Client: The target is an archaeal ferritin-like diiron domain-containing protein: MTNNNIIEKMNLALGWELRAINMYAHYSANVKGIHRLQLSPMFNTEMTESIEHADIVRKGIVQLGGIPVTERNVHQIIHTTNYKDMLNYSLETEAKAAEVYGELLEIIERSDEQDLYDSIEQIYLAELRSIEEIRLLVDD

The starting nanobody, numbered sequentially, is: QVQLQESGGGLVQAGGSLRLSCAASGNIKSLGAMGWYRQAPGKEREFVAAISSSGNTEYADSVKGRFTISRDNAKNTVYLQMNSLKPEDTAVYYCASLRKWYWGQGTQVTVSS

Modelled complex:
């Protein structure tokens, strides 16, 4: 009996969340000019949400008997001080996370893990909301 | 294949209320999370609200506190209660299945000043 497929996908999601934490912390510190007043707090909020999502996923992996990854995934975080680039890279990251969570929901649906399903579904919806809010900022 | 049908749109004065309904039919066993999006003329479609299969909700900042999404799983229907409507809420409102991205054809909401 194996939760290995679920654990593998959850670790993929965790890797993206750990990368998002680092990316948002980086952009929060590097955004400059007049946009800093609004965007630095927004990036900090997204970082905090990613920390919360990572914690949910990490604990879920342990409950399934897996070992959570301790490193973010290897996709490069691109340094920039251009706020539109920051927002577009954030959109790409959120879109990738949403894709992973959507695939994870398909897998969990076939198991008896209803509490896990509910937790991941809630994260998925939060990702969809974040994508929209960031898209509106890019379109300014 | 799933079909989504919106209803309940119309013309309403600013400050008024409307309730939208979205009925799902067809192969509905795996609908999952549902949501509402809207599209004003000349703008991209934007997120309004979502509801999970267990009833948890998310809202766009622009509608939080004024709109309420709900669902009746026995009727395979999702609702959007829209209160304190503003002219800026004028749009075509679309219902969506958020797992499979099935879309309805939309219902027009027009808020006059």
């Amino acid at each position: 009996m194996t939760n290995n497929n679920i654990i593998e996908k959850m670790n993929l999601a965790l890797g993206w969340e750990l990368r998002a934490i680092n990316m948002y912390a980086h952009y929060s510190a590097n955004v400059k000019g007049i946009h800093r007043l609004q965007l630095s707090p927004m990036f900090n909020t997204e970082m905090t949400e990613s920390i919360e999502h990572a914690d949910i996923v990490r604990k879920g992996i342990v409950q399934l008997g897996g070992i959570p990854v301790t490193e973010r995934n290897v996709h490069q975080i691109i340094h920039t001080t251009n706020y539109k680039d920051m927002l577009n890279y954030s959109l790409e990251t959120e879109a990738k996370a949403a894709e992973v969570y959507g695939e994870l929901l398909e897998i969990i649906e076939r198991s008896d893990e209803q509490d896990l399903y509910d937790s991941i579904e809630q994260i998925y919806l939060a990702e969809l909301r974040s994508i929209e809010e960031i898209r509106l900022l890019v379109d300014d | 294949q799933v079909q989504l049908q919106e209803s309940g749109g119309g013309l309403v004065q600013a400050g008024g209320s409307l309730r939208l309904s979205c009925a799902a039919s067809g192969n509905i066993k795996s609908l999952g999370a549902m949501g509402w999006y809207r599209q004003a003329p000349g703008k991209e479609r934007e997120f309004v609200a979502a509801i999970s299969s267990s009833g948890n909700t998310e809202y766009a900042d622009s509608v939080k506190g004024r709109f309420t999404i709900s669902r009746d799983n026995a009727k395979n229907t999702v609702y959007l209660q829209m209160n304190s409507l503003k002219p800026e809420d004028t749009a075509v409102y679309y219902c969506a299945s958020l797992r499979k991205w099935y879309w309805g054809q939309g219902t027009q909401v027009t808020v006059s000043s």

Consultant: All structures and binding effects here are predictions, not measurements.

Client: Our CDR1 Ala33 rests against target Glu121 and Leu125. Would adopting the A33T variant improve our hit?

Consultant: No, a large predicted setback, with no reliable binding pose. Threonine's branch may not fit this close to the target helix.

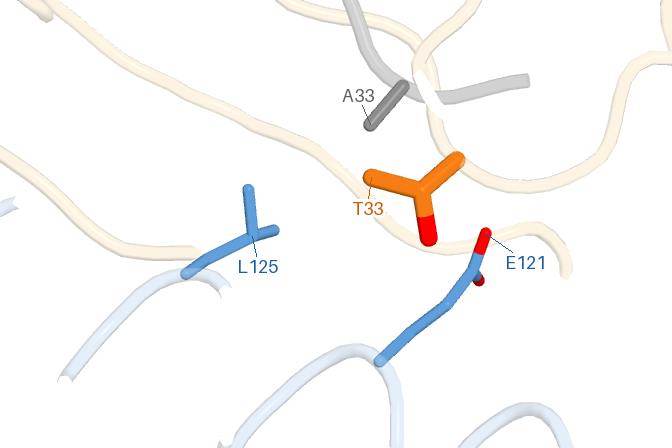
A33T beside target Glu121 and Leu125, with old side chains gray, new ones orange and target residues blue. Here and below, any dashes link polar atoms that lie close in one sampled model; some don't hold up in repeat predictions, and the text doesn't count them.

Client: In CDR2, Ser52 contacts target Glu121, and Asn56 hydrogen-bonds to target Gln122. Is binding preserved, improved or reduced following S52Y with N56D?

Consultant: Sharply reduced in the prediction, which finds no convincing arrangement. Added bulk or negative charge near an acidic surface could be responsible.

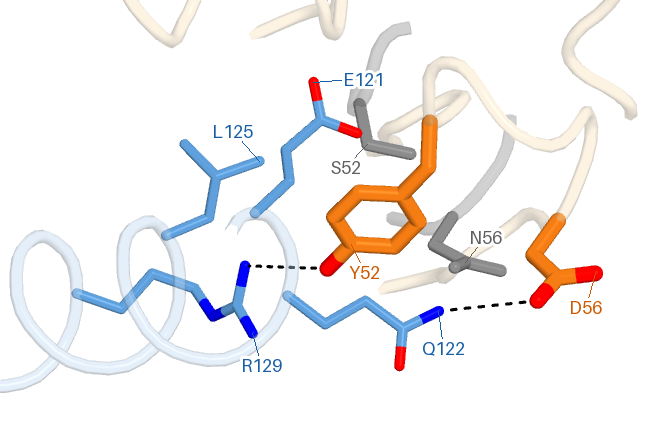
S52Y and N56D with target Glu121, Gln122, Leu125 and Arg129.

Client: Our Ser53 also engages target Glu121, through backbone and side-chain hydrogen bonds. Does S52Y with S53N cost us anything?

Consultant: Yes, much of the predicted binding is lost, and the pose is uncertain. Enlarging both neighbors may disturb the loop's fit around that glutamate.

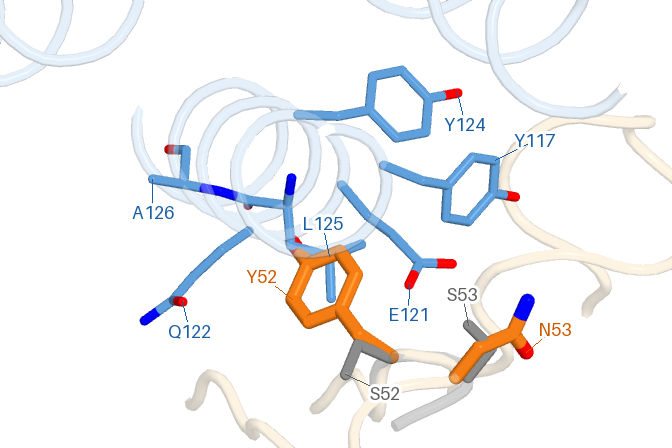
S52Y and S53N laid onto the parent's pose, near target Glu121, Gln122 and Leu125.

Client: Our CDR2 Ala50 lies against target Leu125. How does the A50S variant bind compared with the parent sequence?

Consultant: It is predicted to bind more tightly, and becomes the parent sequence. Ser50 only grazes target Arg129, but our framework Tyr37 gains a hydrogen bond to that arginine, and our Arg99 reaches target Leu105. Some contacts fade, including our Glu46's unfavorable approach to target Glu132. A subtle repositioning may explain the gain.

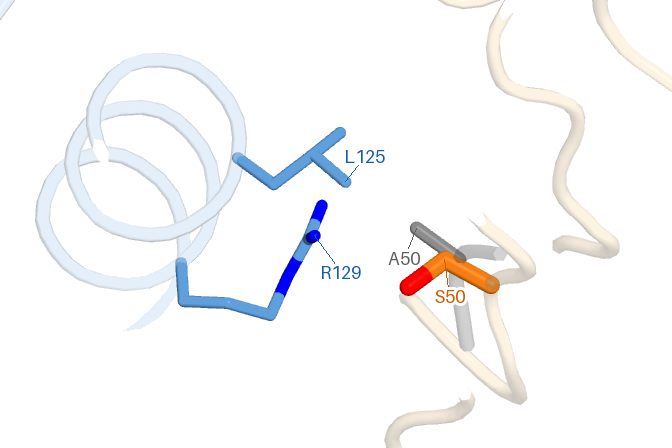
A50S with target Leu125 and Arg129.

Client: Our Ser52 now skims target Glu121, Gln122 and Leu125, while CDR3 Trp101 leans on target Leu128. Is binding enhanced by S52Y with W101Y?

Consultant: No, greatly diminished in the model, with no dependable placement. A smaller ring at 101 might cover the leucine less well, but Tyr52 confounds that reading.

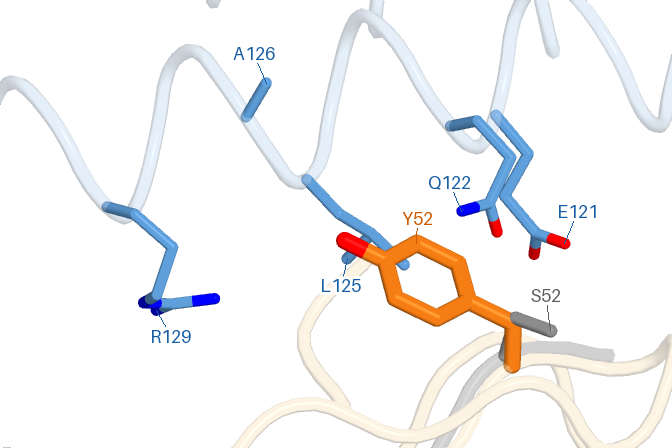
S52Y laid onto the parent's pose, near target Glu121, Gln122 and Leu125.

Client: Our CDR3 Leu98 contacts target Leu125 and Leu128, and its backbone hydrogen-bonds to target Tyr124. Would S52Y with L98Y improve our hit?

Consultant: No, a major predicted setback. Tyr98 keeps those contacts and hydrogen-bonds to target Arg129, while Tyr52 presses against target Glu121, Gln122 and Leu125. However, our framework loses backbone bonds to target Glu132 and Arg135. The two rings may fit only by shifting the nanobody.

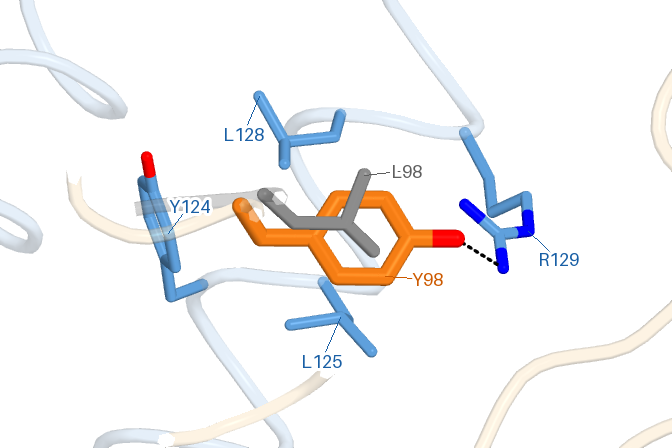
L98Y with target Tyr124, Leu125, Leu128 and Arg129.

Client: Near Leu98, our Lys100 forms a salt bridge with target Glu106. Is binding preserved, improved or reduced following L98G with K100G?

Consultant: Heavily reduced, by prediction, leaving no credible pose. Glycines remove the leucine's packing and the lysine's charge, and probably loosen CDR3.

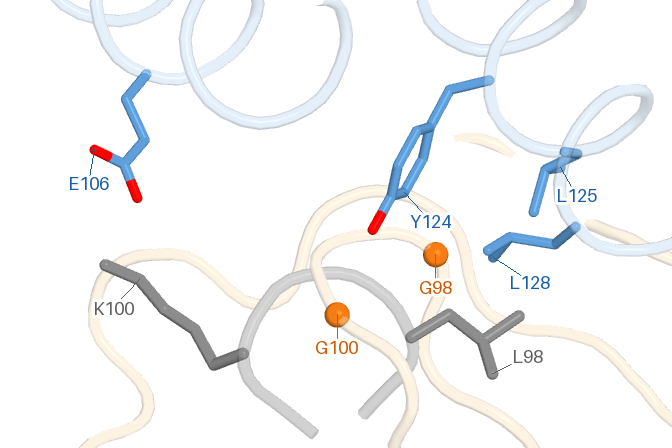
L98G and K100G with target Glu106, Tyr124, Leu125 and Leu128.

Client: Our CDR2 Ser54 brushes target Asp118 and Glu121. Does S54E cost us anything?

Consultant: Yes, the predicted loss is large. Glu54 sits against target Asp118, and our Tyr37 loses its bond to target Arg129. Repulsion between the carboxylates is the likely cause.

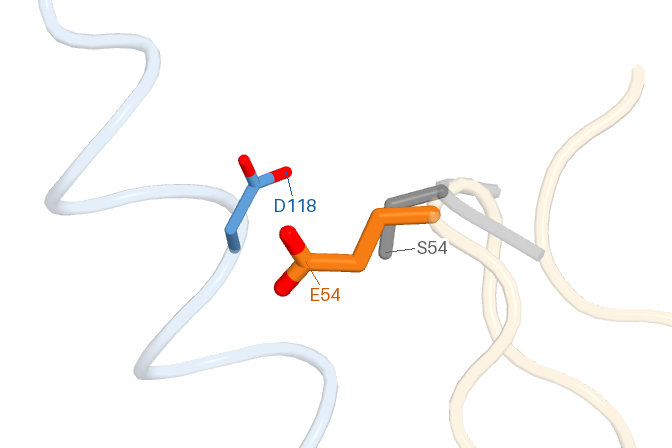
S54E with target Asp118.

Client: Our CDR3 Arg99 contacts target Leu105, salt-bridges to Glu109 and hydrogen-bonds to Tyr117, while our Ser52 makes only light contact. How does the variant with S52G and R99G compare?

Consultant: It is expected to bind far more weakly, and its placement is unresolved. Losing the side chain at 99 while making two loops more flexible could explain this.

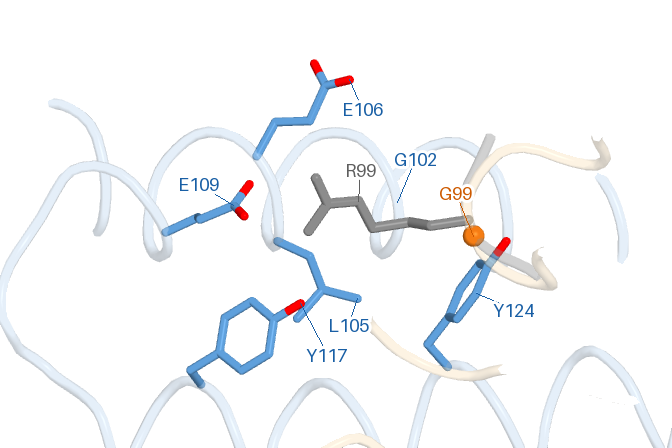
R99G laid onto the parent's pose, near target Leu105, Glu109 and Tyr117.

Client: Our Ser53 still hydrogen-bonds to target Glu121, and Arg99 keeps those contacts. Is binding enhanced by S53R with R99I?

Consultant: Yes, predicted binding is enhanced, making this the parent sequence. Arg53 keeps the backbone bond to target Glu121, salt-bridges to Asp118, hydrogen-bonds to Gln114 and lies along Tyr117. Ile99 nestles against target Leu105 and Tyr124, and our Trp101 gains a hydrogen bond to that tyrosine.

Our salt bridges from 99 and 100 disappear. A positive charge by the acidic patch and a hydrophobic side chain by the nonpolar one plausibly compensate, though neither replacement can take sole credit.

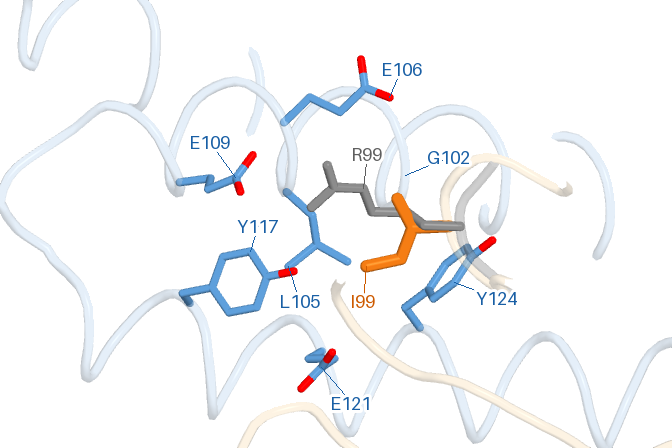
R99I with target Leu105, Glu109, Tyr117 and Tyr124.

Client: Our Asn56 now just grazes target Gln122, and Leu98 contacts target Tyr124 and Leu128. Would N56L with L98N improve our hit?

Consultant: No, a predicted setback. Leu56 rests on target Gln122, and Asn98 keeps the leucine's contacts. Each may be chemically mismatched, with a nonpolar group beside glutamine and an amide beside leucine.

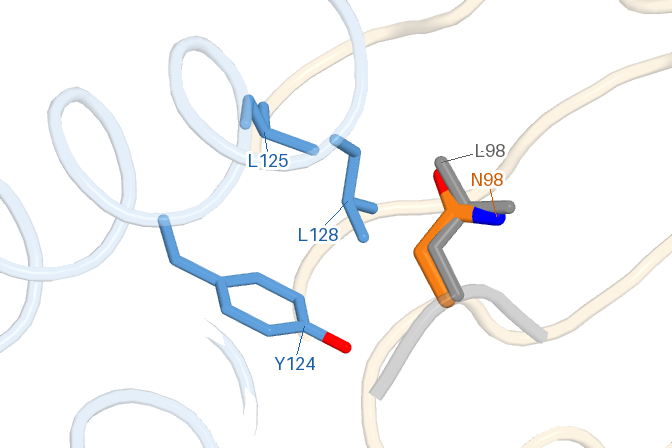
L98N with target Tyr124, Leu125 and Leu128.

Client: Our Ser52 lightly touches the helix, while Arg53 engages target Gln114, Tyr117, Asp118 and Glu121. Is binding preserved, improved or reduced following S52I with R53K?

Consultant: Greatly reduced in the prediction, without a trustworthy pose. Lysine keeps the charge but cannot match arginine's spread of hydrogen bonds, and isoleucine may crowd position 52.

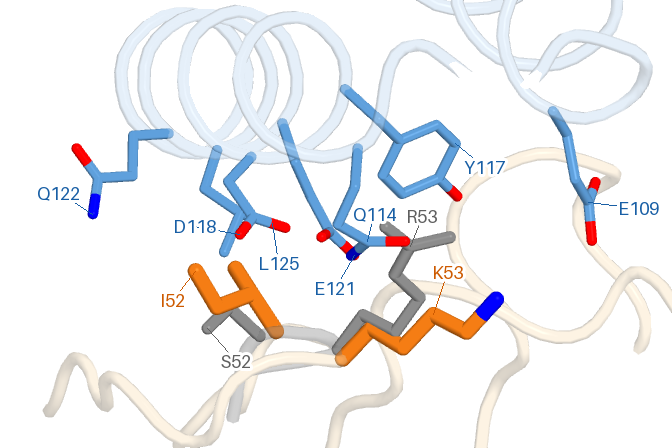
R53K and S52I with target Gln114, Tyr117, Asp118, Glu121 and Gln122.

Client: Our CDR1 Lys29 has no stable target contact, and Asn56 only brushes target Gln122. Does K29L with N56S cost us anything?

Consultant: No, it gains predicted binding and becomes the parent sequence. Leu29 makes no steady contact either, Ser56 still skims target Gln122, and our Ser30 loses its contact with target Glu109. The contacts do not explain the gain.

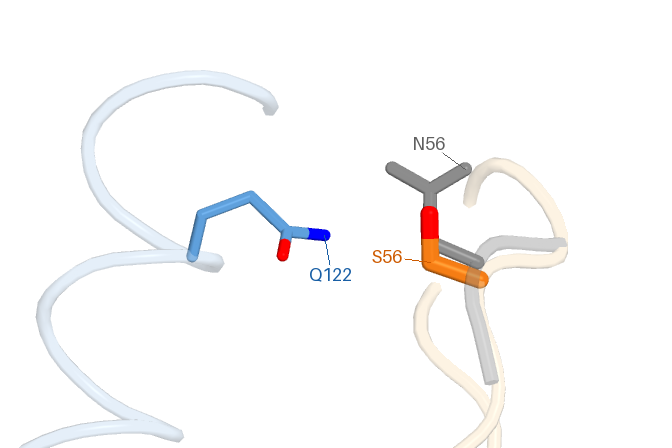
N56S with target Gln122.

Client: Our Ala33 sits against target Glu121 and Leu125, with a backbone bond to the glutamate, and our Ser52 now hydrogen-bonds to target Gln122. How does the variant with A33V and S52N compare?

Consultant: It is modelled as binding much more weakly, with no settled pose. Valine branches like threonine, so crowding at 33 is plausible, though Asn52 may contribute.

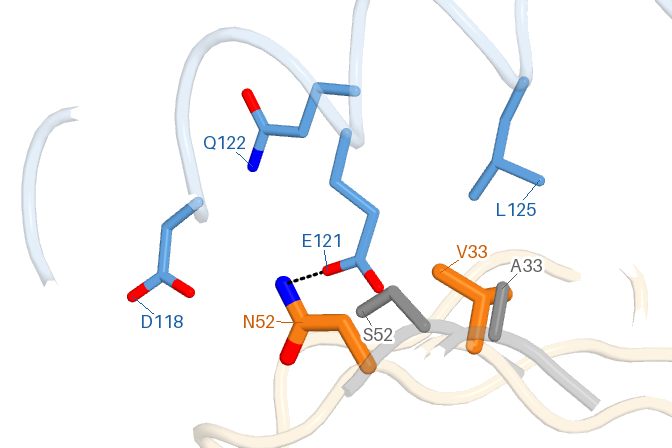
A33V and S52N with target Asp118, Glu121, Gln122 and Leu125.

Client: Our Leu98's only steady contact is now its backbone bond to target Tyr124. Is binding enhanced by L98F?

Consultant: No, predicted binding is diminished. Phe98 keeps that bond and reaches target Leu128, and our Ile99 meets target Gly102, but our Ser52 loses its bond to target Gln122. The ring may gain contact at the expense of the fit elsewhere.

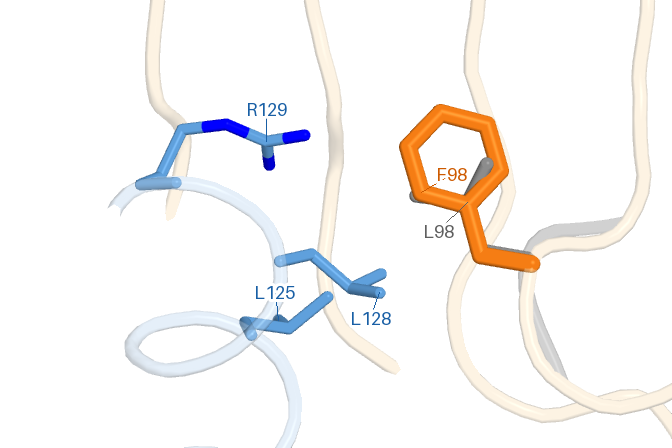
L98F with target Leu125, Leu128 and Arg129.

Client: Our Ala33 adjoins target Glu121 and Leu125, and our Lys100 now sits near the like-charged target Arg110. Would A33R with K100N improve our hit?

Consultant: No, a severe predicted setback, with no reliable pose. Asparagine should relieve the repulsion, so I suspect arginine is too large for position 33, although the effects cannot be separated.

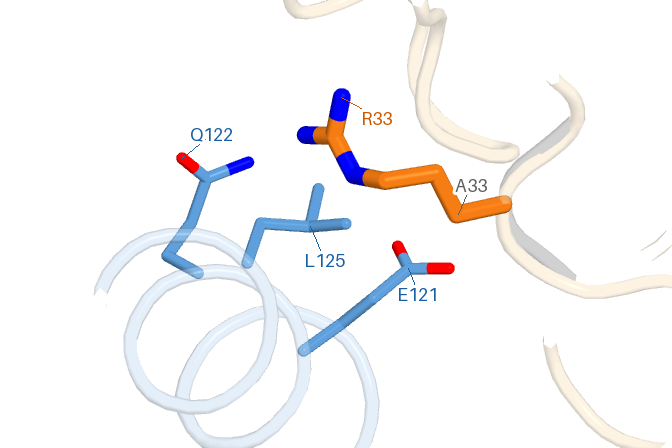
A33R laid onto the parent's pose, near target Glu121, Gln122 and Leu125.

Client: With our Ala33 against target Glu121 and Leu125, and Ser52 bonded to target Gln122, is binding preserved, improved or reduced following A33G with S52N?

Consultant: Strongly reduced in the prediction, and the pose is unclear. Glycine removes the methyl group that meets the helix, while asparagine may disrupt serine's hydrogen bond.

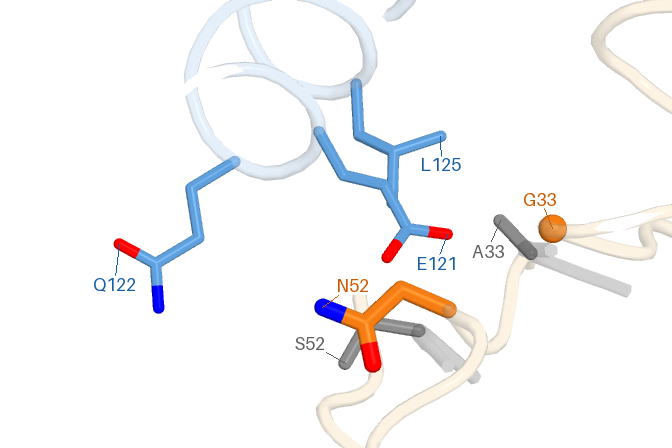
S52N and A33G with target Glu121, Gln122 and Leu125.

Client: Which design is best overall?

Consultant: The one carrying K29L, A50S, S53R, N56S and R99I. It has a confidently modelled interface and is predicted to bind far better than the start: QVQLQESGGGLVQAGGSLRLSCAASGNILSLGAMGWYRQAPGKEREFVASISRSGSTEYADSVKGRFTISRDNAKNTVYLQMNSLKPEDTAVYYCASLIKWYWGQGTQVTVSS

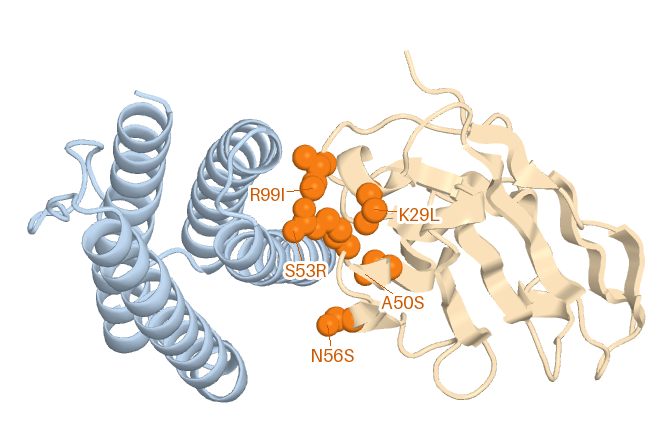
The final complex, with the target pale blue, the binder pale orange and changed side chains as orange spheres.

Client: What does this target want from a binder?

Consultant: The predictions favor small residues against the helix around target Glu121, Gln122 and Leu125, namely our Ala33 and Ser52, with serines nearby at 50 and 56. They favor arginine at 53 for the patch around target Asp118.

In CDR3, they favor Leu98 with its backbone bond to target Tyr124, hydrophobic Ile99 against target Leu105 and Tyr124, and Trp101 against target Leu128. Our Glu58 and Glu44 add salt bridges to target Arg129 and Arg135, respectively.

They disfavor negative charge at 54, aromatic rings at 98, glycines in CDR3 and every replacement tried at 33 or 52. Many of those came in pairs, including all at 52, so the clearest individual warnings are A33T, S54E and L98F.